# Designing a minibinder for a Vallitalea head decoration protein

Target, the head decoration protein from Vallitalea: MINLHNTIGEFVPDKLIADTQIPIRLEGIVLEKGQSVLKRGTLLGRKESDGLYKIVNKASSDGSQKPICVLTDDVDTGDDSAVKDVRTTAYLSGVFNQNALIIEGNGEPVDFKEELRDRSIYLENTK

Starting binder: QYLSEEERRQIRLARIDIAEYKQRNRNLIQMMERGEDDEEFLMEKYQKNLGRIRQFERFIRERQ

The two are predicted to dock like this:
Amino acid sequence: MINLHNTIGEFVPDKLIADTQIPIRLEGIVLEKGQSVLKRGTLLGRKESDGLYKIVNKASSDGSQKPICVLTDDVDTGDDSAVKDVRTTAYLSGVFNQNALIIEGNGEPVDFKEELRDRSIYLENTK
Amino acid sequence: QYLSEEERRQIRLARIDIAEYKQRNRNLIQMMERGEDDEEFLMEKYQKNLGRIRQFERFIRERQ
Repeated sequence: MINLHNTIGEFVPDKLIADTQIPIRLEGIVLEKGQSVLKRGTLLGRKESDGLYKIVNKASSDGSQKPICVLTDDVDTGDDSAVKDVRTTAYLSGVFNQNALIIEGNGEPVDFKEELRDRSIYLENTK
Repeated sequence: QYLSEEERRQIRLARIDIAEYKQRNRNLIQMMERGEDDEEFLMEKYQKNLGRIRQFERFIRERQ
């Protein structure tokens, strides 16, 4: 009867938002092309050189190694043949389930807990 | 009233999602009022969020 699968564009309750009592704030951002499908809940950093947003990877050195916001929706940024960067929205603040956040490379989203708290992005471990 | 634990959890999650999409839409209206981004882009996001709210409201109703 109930068939709840995570599918891009389908109604599926998720666990990203842990609490709605703290106000969220949105910002319009531009994701760099060629990052494939970035899922809702991806931690994003901004490149210093051009201001484009990328999935956080601790090994990066272009500024995107530091998270500053959380992606609101699944976005297909394309593959190696992509020609356009993609406009979307991101959360600048809120309370998120750390288990629903996503980074690339080594480490875990919880490693950024203190840094994110300084930006009013709070992590909880919700079930 | 004979909902399983999982069904009750899914309804709770859907209510959180509805609240969040409503908050997103309040943000989008404020952004349009302040001219912070392209109005057509913001309106498209707003309309998609309304659709998602309706989907989650239906999800809850169907589980009465």

Every structure and outcome here comes from computer prediction, with nothing measured at the bench.

## The first helix and its neighbours

Trial 1. Is the interaction with the target likely to be reinforced by the binder replacement Q23Y?

Prediction: No, likely undermined. On the binder's first helix, Q23 rests against target I24. Tyrosine keeps that contact, reaches target P23 and hydrogen-bonds to the backbone of target T20, so the contacts alone do not explain the loss. The starting binder remains the working design.

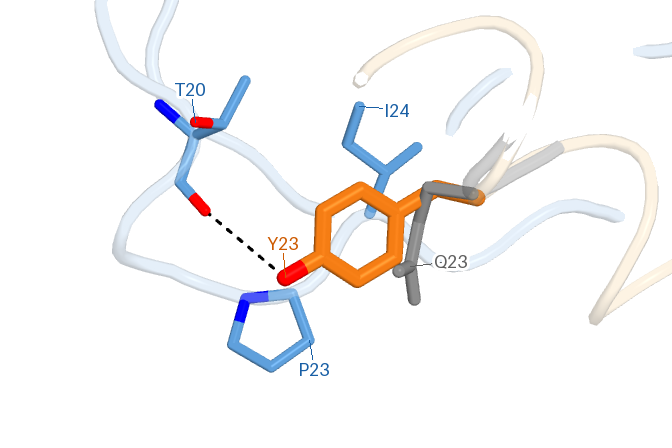
Q23Y beside target T20, P23 and I24, with the old side chain gray, the new one orange and target residues blue. Dashes in these pictures mark polar contacts in a single prediction; the description keeps to bonds found in a majority of the models.

Trial 2. Should the M31R+R52M variant bind better or worse than the working design?

Prediction: Much worse. Binder M31, on the first helix, lies against target E27, while binder R52, on the second, only grazes target E10 and F11. With both replaced, the binder cannot be placed reliably, and this trial cannot separate their effects.

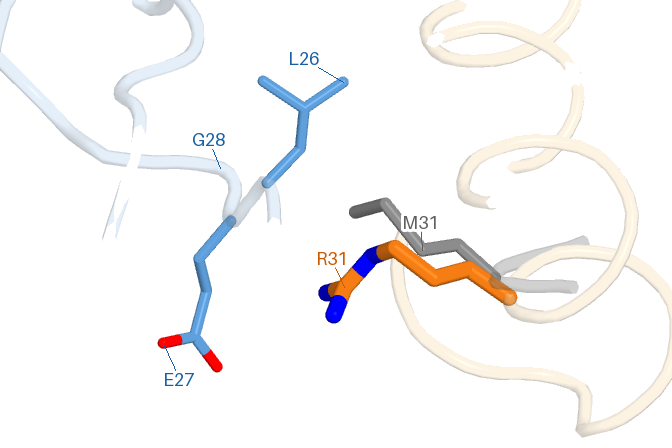
M31R near target L26, E27 and G28.

Trial 3. Is M31R alone predicted to bind more tightly than the working design?

Prediction: No, far less tightly. Again no dependable complex emerges, so M31R is enough to cause the loss. Arginine might seem a natural partner for target E27, but the site apparently prefers an uncharged, greasy side chain.

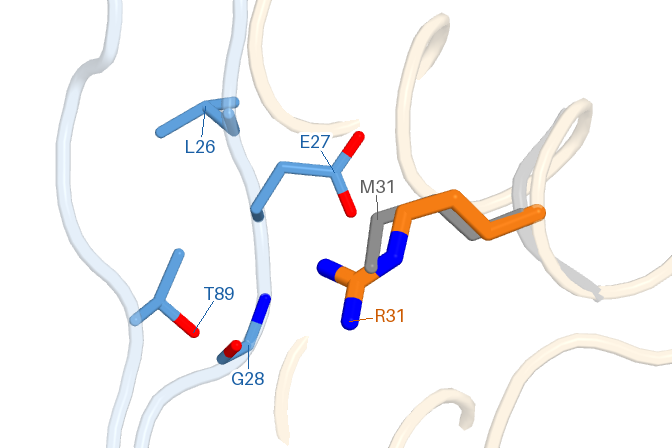
M31R with target L26, E27, G28 and T89.

Trial 4. Is a colleague right to expect L13N+R24A to bind more poorly than the working design?

Prediction: No, it binds more strongly. Binder L13 leans on target K15, whereas asparagine only brushes that loop. Binder R24 touches target L26, T72 and Y91 and pairs with target D73, but also sits near the positive target R40. Alanine keeps only the L26 contact. Relief of charge repulsion may help, though neither replacement is tested alone. Both enter the working design.

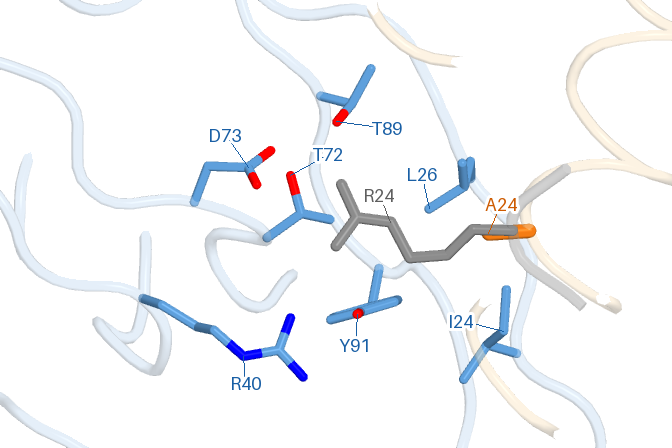
R24A among target L26, R40, T72, D73 and Y91.

Trial 5. Is E20K expected to keep, gain or lose binding?

Prediction: Likely to lose a great deal. In the working design, binder E20 lies against target I17, T20 and I24; in the starting binder it forms a salt bridge with target R40. Lysine leaves no credible bound arrangement, perhaps because it brings positive charge near that arginine.

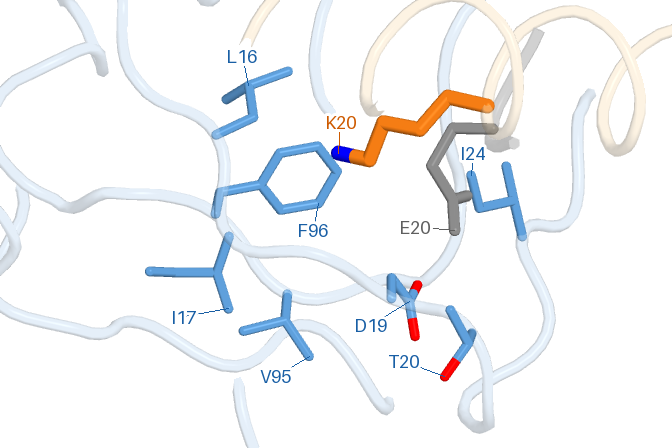
E20K near target I17, D19, T20 and I24.

Trial 6. Is Q23N likely to reinforce the interaction?

Prediction: No, likely to undermine it. Binder Q23 now touches target P23 and I24, while the shorter asparagine reaches only I24. Since the larger tyrosine also loses, glutamine's length and flexibility seem to suit this spot.

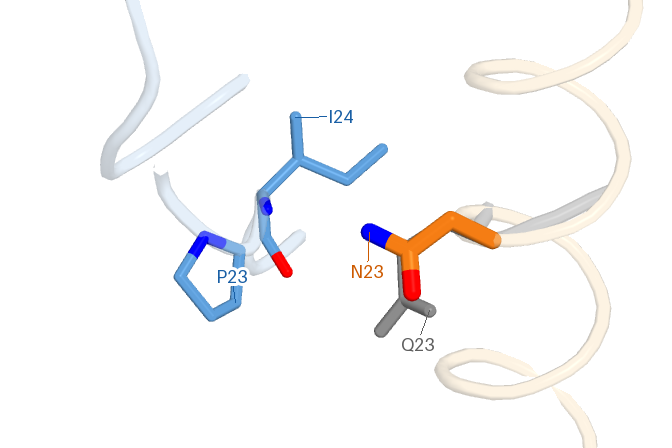
Q23N beside target P23 and I24.

## Around the target's F11 to T20 loop

Trial 7. If I order the I16L variant, should I expect better or worse binding?

Prediction: Better; binding improves. Both side chains at binder position 16 meet target I17. With leucine, binder D17 and E20 gain salt bridges to target R40 and binder A19 meets target T20, although contacts with target P23 and E27 lapse. Leucine, which favors helices more than isoleucine does, may seat this helix better. I16L joins the working design.

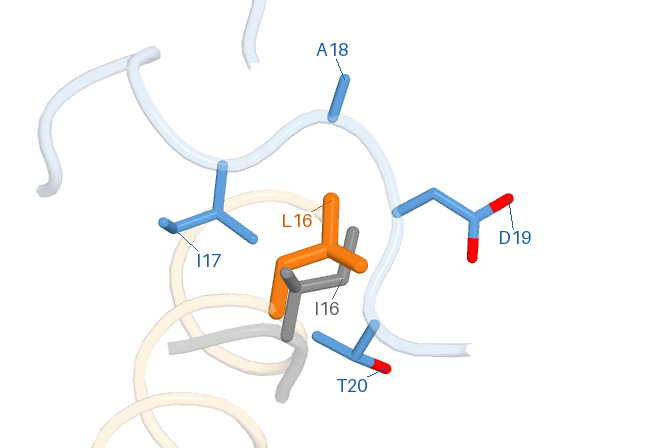
I16L alongside target I17, A18, D19 and T20.

Trial 8. Is A14D modelled to bind more tightly than the working design?

Prediction: No, far less tightly. Binder A14 sits against target P13. Aspartate instead hydrogen-bonds to target H5, and the binder shifts: its D17 trades target R40 for K15, and its Q55 leaves target F11. A charged group probably fits poorly against the nonpolar proline ring.

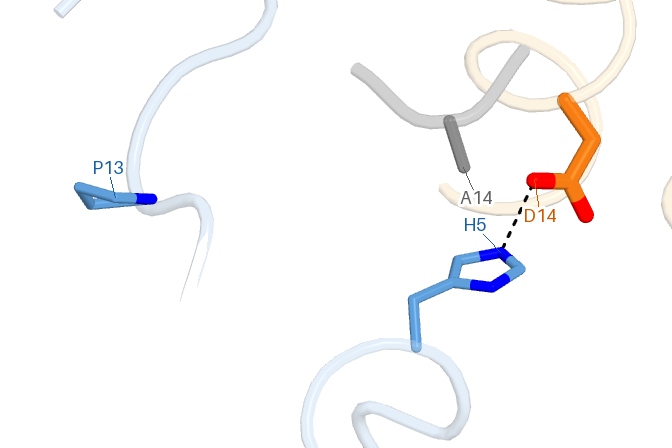
A14D with target H5 and P13.

Trial 9. My colleague expects L16F+A24N to weaken binding. Do the predictions agree?

Prediction: Yes, and by a wide margin. Phenylalanine at binder position 16 gives up target I17 for K15 and T20. Asparagine at 24 keeps target L26 and adds a hydrogen bond to target Y91. Meanwhile, binder Q23 and N27 lose hydrogen bonds to the backbone of target T20 and L26. The added bulk may displace the helix, but neither replacement can be singled out.

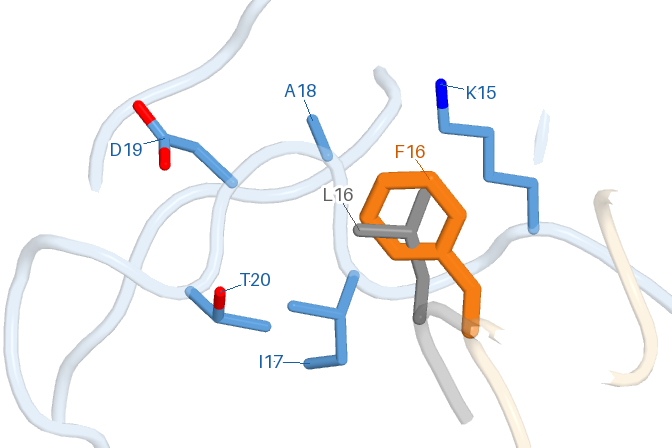
L16F near target K15, I17 and T20.

Trial 10. Would F59S be expected to keep, gain or lose binding?

Prediction: Likely to lose much of it. From the second helix, binder F59 covers target P13. Serine makes no lasting contact, and binder L16 also comes away from target I17. Aromatic rings stack well on proline, and a small polar side chain presumably cannot replace that surface.

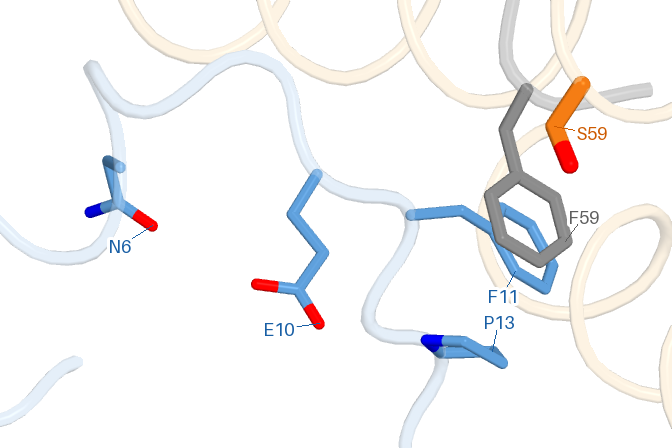
F59S with target E10, F11 and P13.

## Charges on the binder's loop and helices

Trial 11. Is the interaction likely to be reinforced by D37M?

Prediction: No, likely left as is. In the loop between the binder's helices, D37 forms a salt bridge with target R87. Methionine instead lies along target R87 and G28, while other contacts come and go on the first helix. The charge pair appears replaceable, but the working design keeps D37.

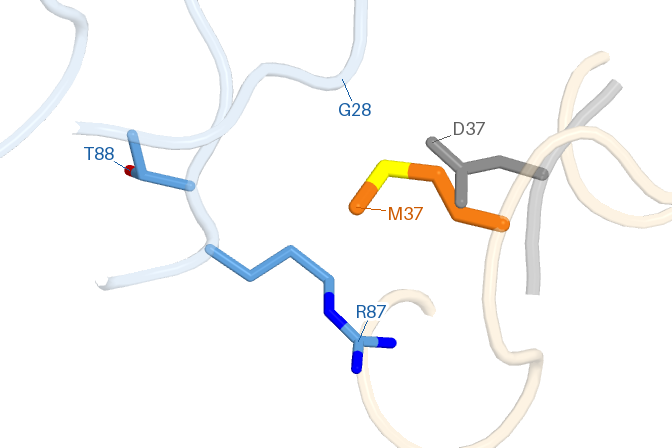
D37M beside target G28, R87 and T88.

Trial 12. Would a D17Q variant be predicted to bind better or worse?

Prediction: Better. Binder D17 pairs with target R40 but also lies near the negative target D14. Glutamine gives up the salt bridge, hydrogen-bonds to the backbone of target D14 and touches target P13, as binder Q10 and N13 now do too. A neutral amide plausibly lets the helix settle against this loop without repulsion. D17Q enters the working design.

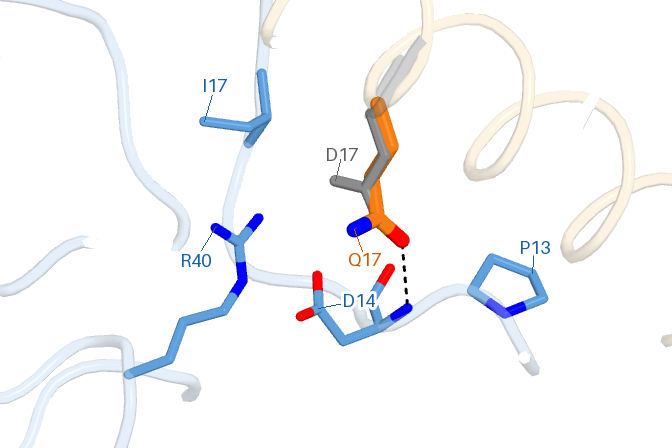
D17Q among target P13, D14, I17 and R40.

Trial 13. Is N13D predicted to bind more tightly than the working design?

Prediction: No, about as tightly. Like binder N13, aspartate touches target P13, and it adds a salt bridge to target K15. The pairing may only repay the cost of taking those charges partly out of water. N13 stays.

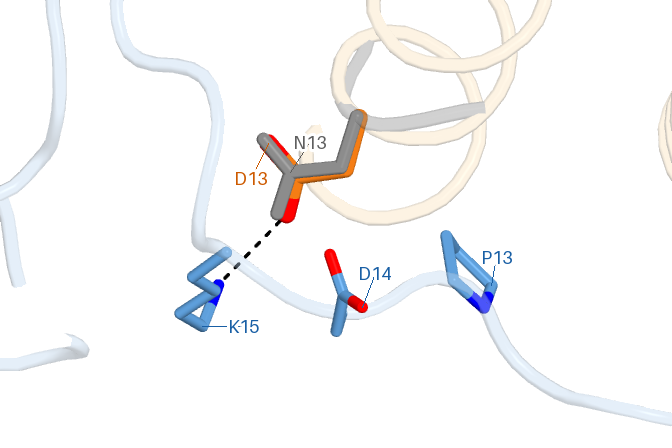
N13D near target P13, D14 and K15.

Trial 14. Is my colleague right to expect poorer binding from R52K?

Prediction: No, binding is comparable. Binder R52 now forms a salt bridge with target D73, which lysine scarcely reaches. That bridge seems to matter little, perhaps because binder K45 also pairs with target D73. R52 stays.

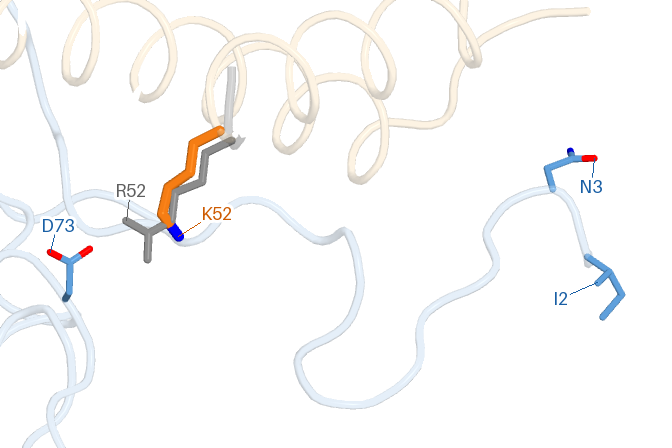
R52K with target I2, N3 and D73.

## Side-chain packing along both helices

Trial 15. Is F56I expected to keep, gain or lose binding?

Prediction: Likely to keep it. Binder F56 spans target F11, V12 and P13. Isoleucine touches only target F11, but binder F59 now reaches that ring too and may compensate. The working design is unchanged.

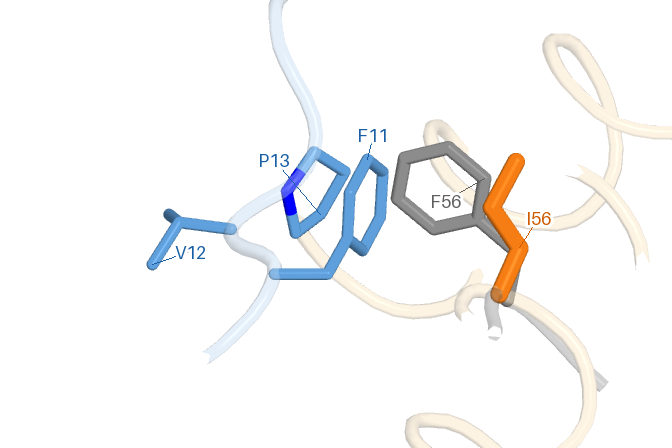
F56I against target F11, V12 and P13.

Trial 16. Is M31L likely to reinforce the interaction?

Prediction: No, likely to leave it much the same. Binder M31 rests on target L26 and E27, which leucine only skims. Given the large loss with arginine, avoiding a long, positive side chain here seems more important than close packing. M31 stays.

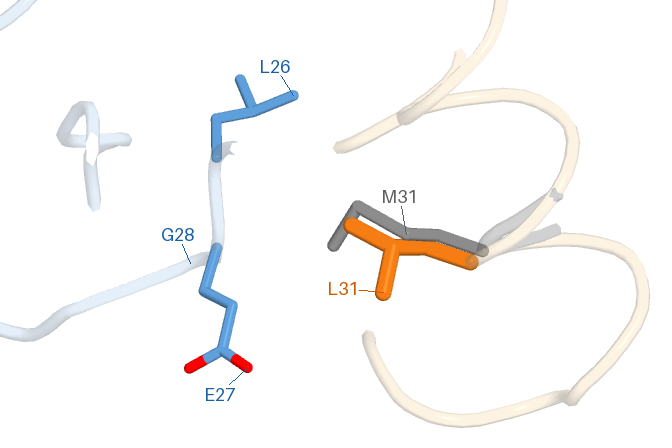
M31L near target L26, E27 and G28.

Trial 17. Should I expect better or worse binding from A14V+E20Y?

Prediction: Worse; binding drops. Valine at binder position 14 still touches target P13, but binder Q10 and N13 no longer do. Tyrosine at 20 spreads over target I17, T20, I24, Y91 and F96 and hydrogen-bonds to the backbone of target D19 and V95. It forfeits glutamate's salt bridge to target R40 and hydrogen bond to target Y91. Those losses may outweigh the added surface, though either replacement could be responsible.

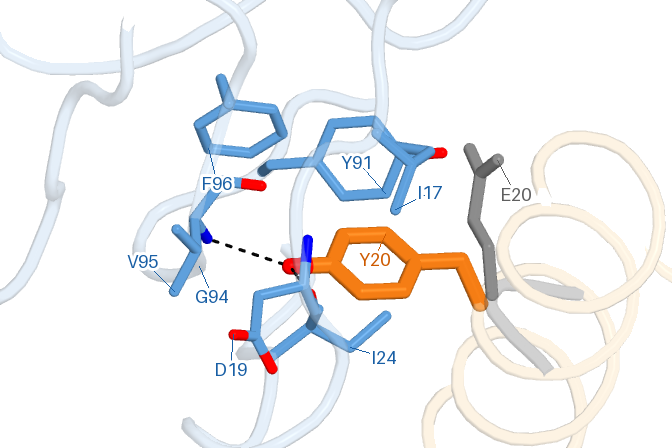
E20Y among target I17, D19, I24, Y91, V95 and F96.

Trial 18. Is Y21V+K45R computed to bind more tightly than the working design?

Prediction: No, less tightly. Binder Y21 lightly touches target R40 and Y91, and valine keeps no stable contact. Arginine at binder position 45 retains lysine's links to target D73 and T89 and adds a hydrogen bond to target T72. Farther off, binder Q10 and N13 again leave target P13. The contacts do not reveal which replacement causes the drop.

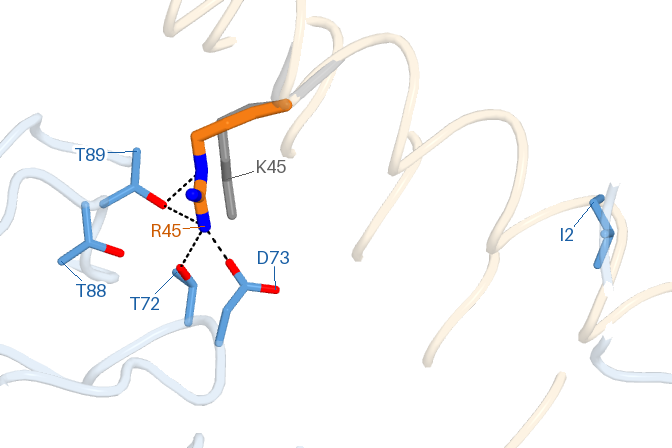
K45R beside target T72, D73 and T89.

Trial 19. A colleague expects Q55H+F56Y to bind more poorly. Is that borne out?

Prediction: No, binding is comparable. Histidine at binder position 55 keeps glutamine's contact with target F11 and adds a hydrogen bond to its backbone. Tyrosine at 56 retains target P13 but loses target F11 and V12. The effects may offset each other, and neither replacement is carried forward.

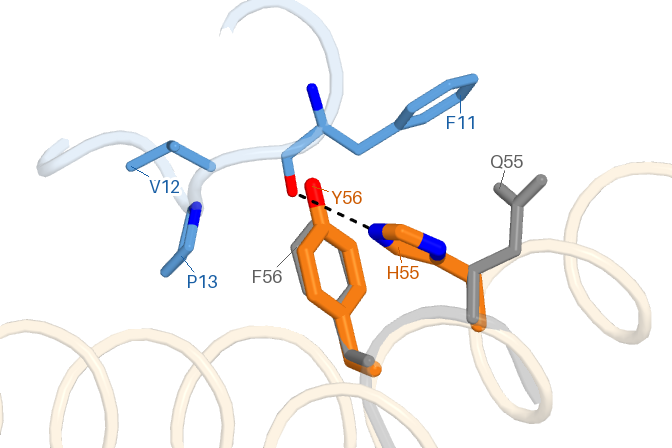
Q55H+F56Y with target F11, V12 and P13.

## The whole interface

The best design carries L13N+I16L+D17Q+R24A. It is predicted to bind far better than the starting binder, and its interface is modelled with confidence.

Final binder: QYLSEEERRQIRNARLQIAEYKQANRNLIQMMERGEDDEEFLMEKYQKNLGRIRQFERFIRERQ

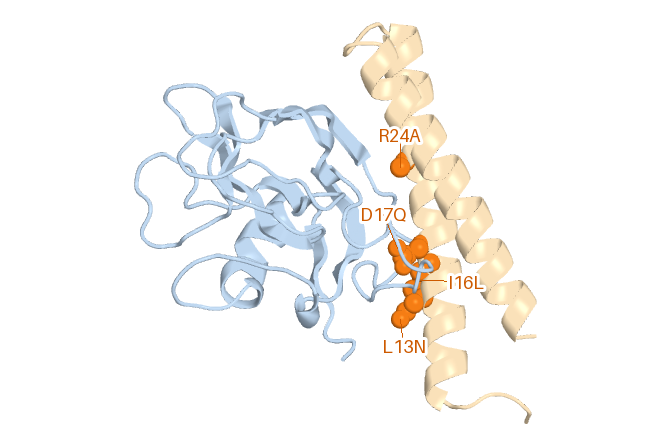
The final complex, with the target pale blue, the binder pale orange and side chains that differ from the start as orange spheres.

Around target P13, the predictions favor a large aromatic side chain at binder position 59, a small nonpolar one at 14 and a neutral amide at 17. Along the rest of the first helix, they favor leucine at 16 against target I17, glutamate at 20 facing target R40 and Y91, and glutamine at 23 beside target I24. Alanine at 24 and asparagine at 13 are favored as a pair, and position 31 suits methionine or leucine. Binder N27, L28 and F41 also contact the target's strands but go untested.

Binder positions 13, 37, 52, 55 and 56 tolerate some variation. The predictions argue against positive charge at 20 or 31, aspartate at 14, serine at 59, and tyrosine or asparagine at 23. An extra hydrogen bond or salt bridge does not by itself promise stronger predicted binding, and removing one can be worthwhile when the same side chain also faces a like charge on the target.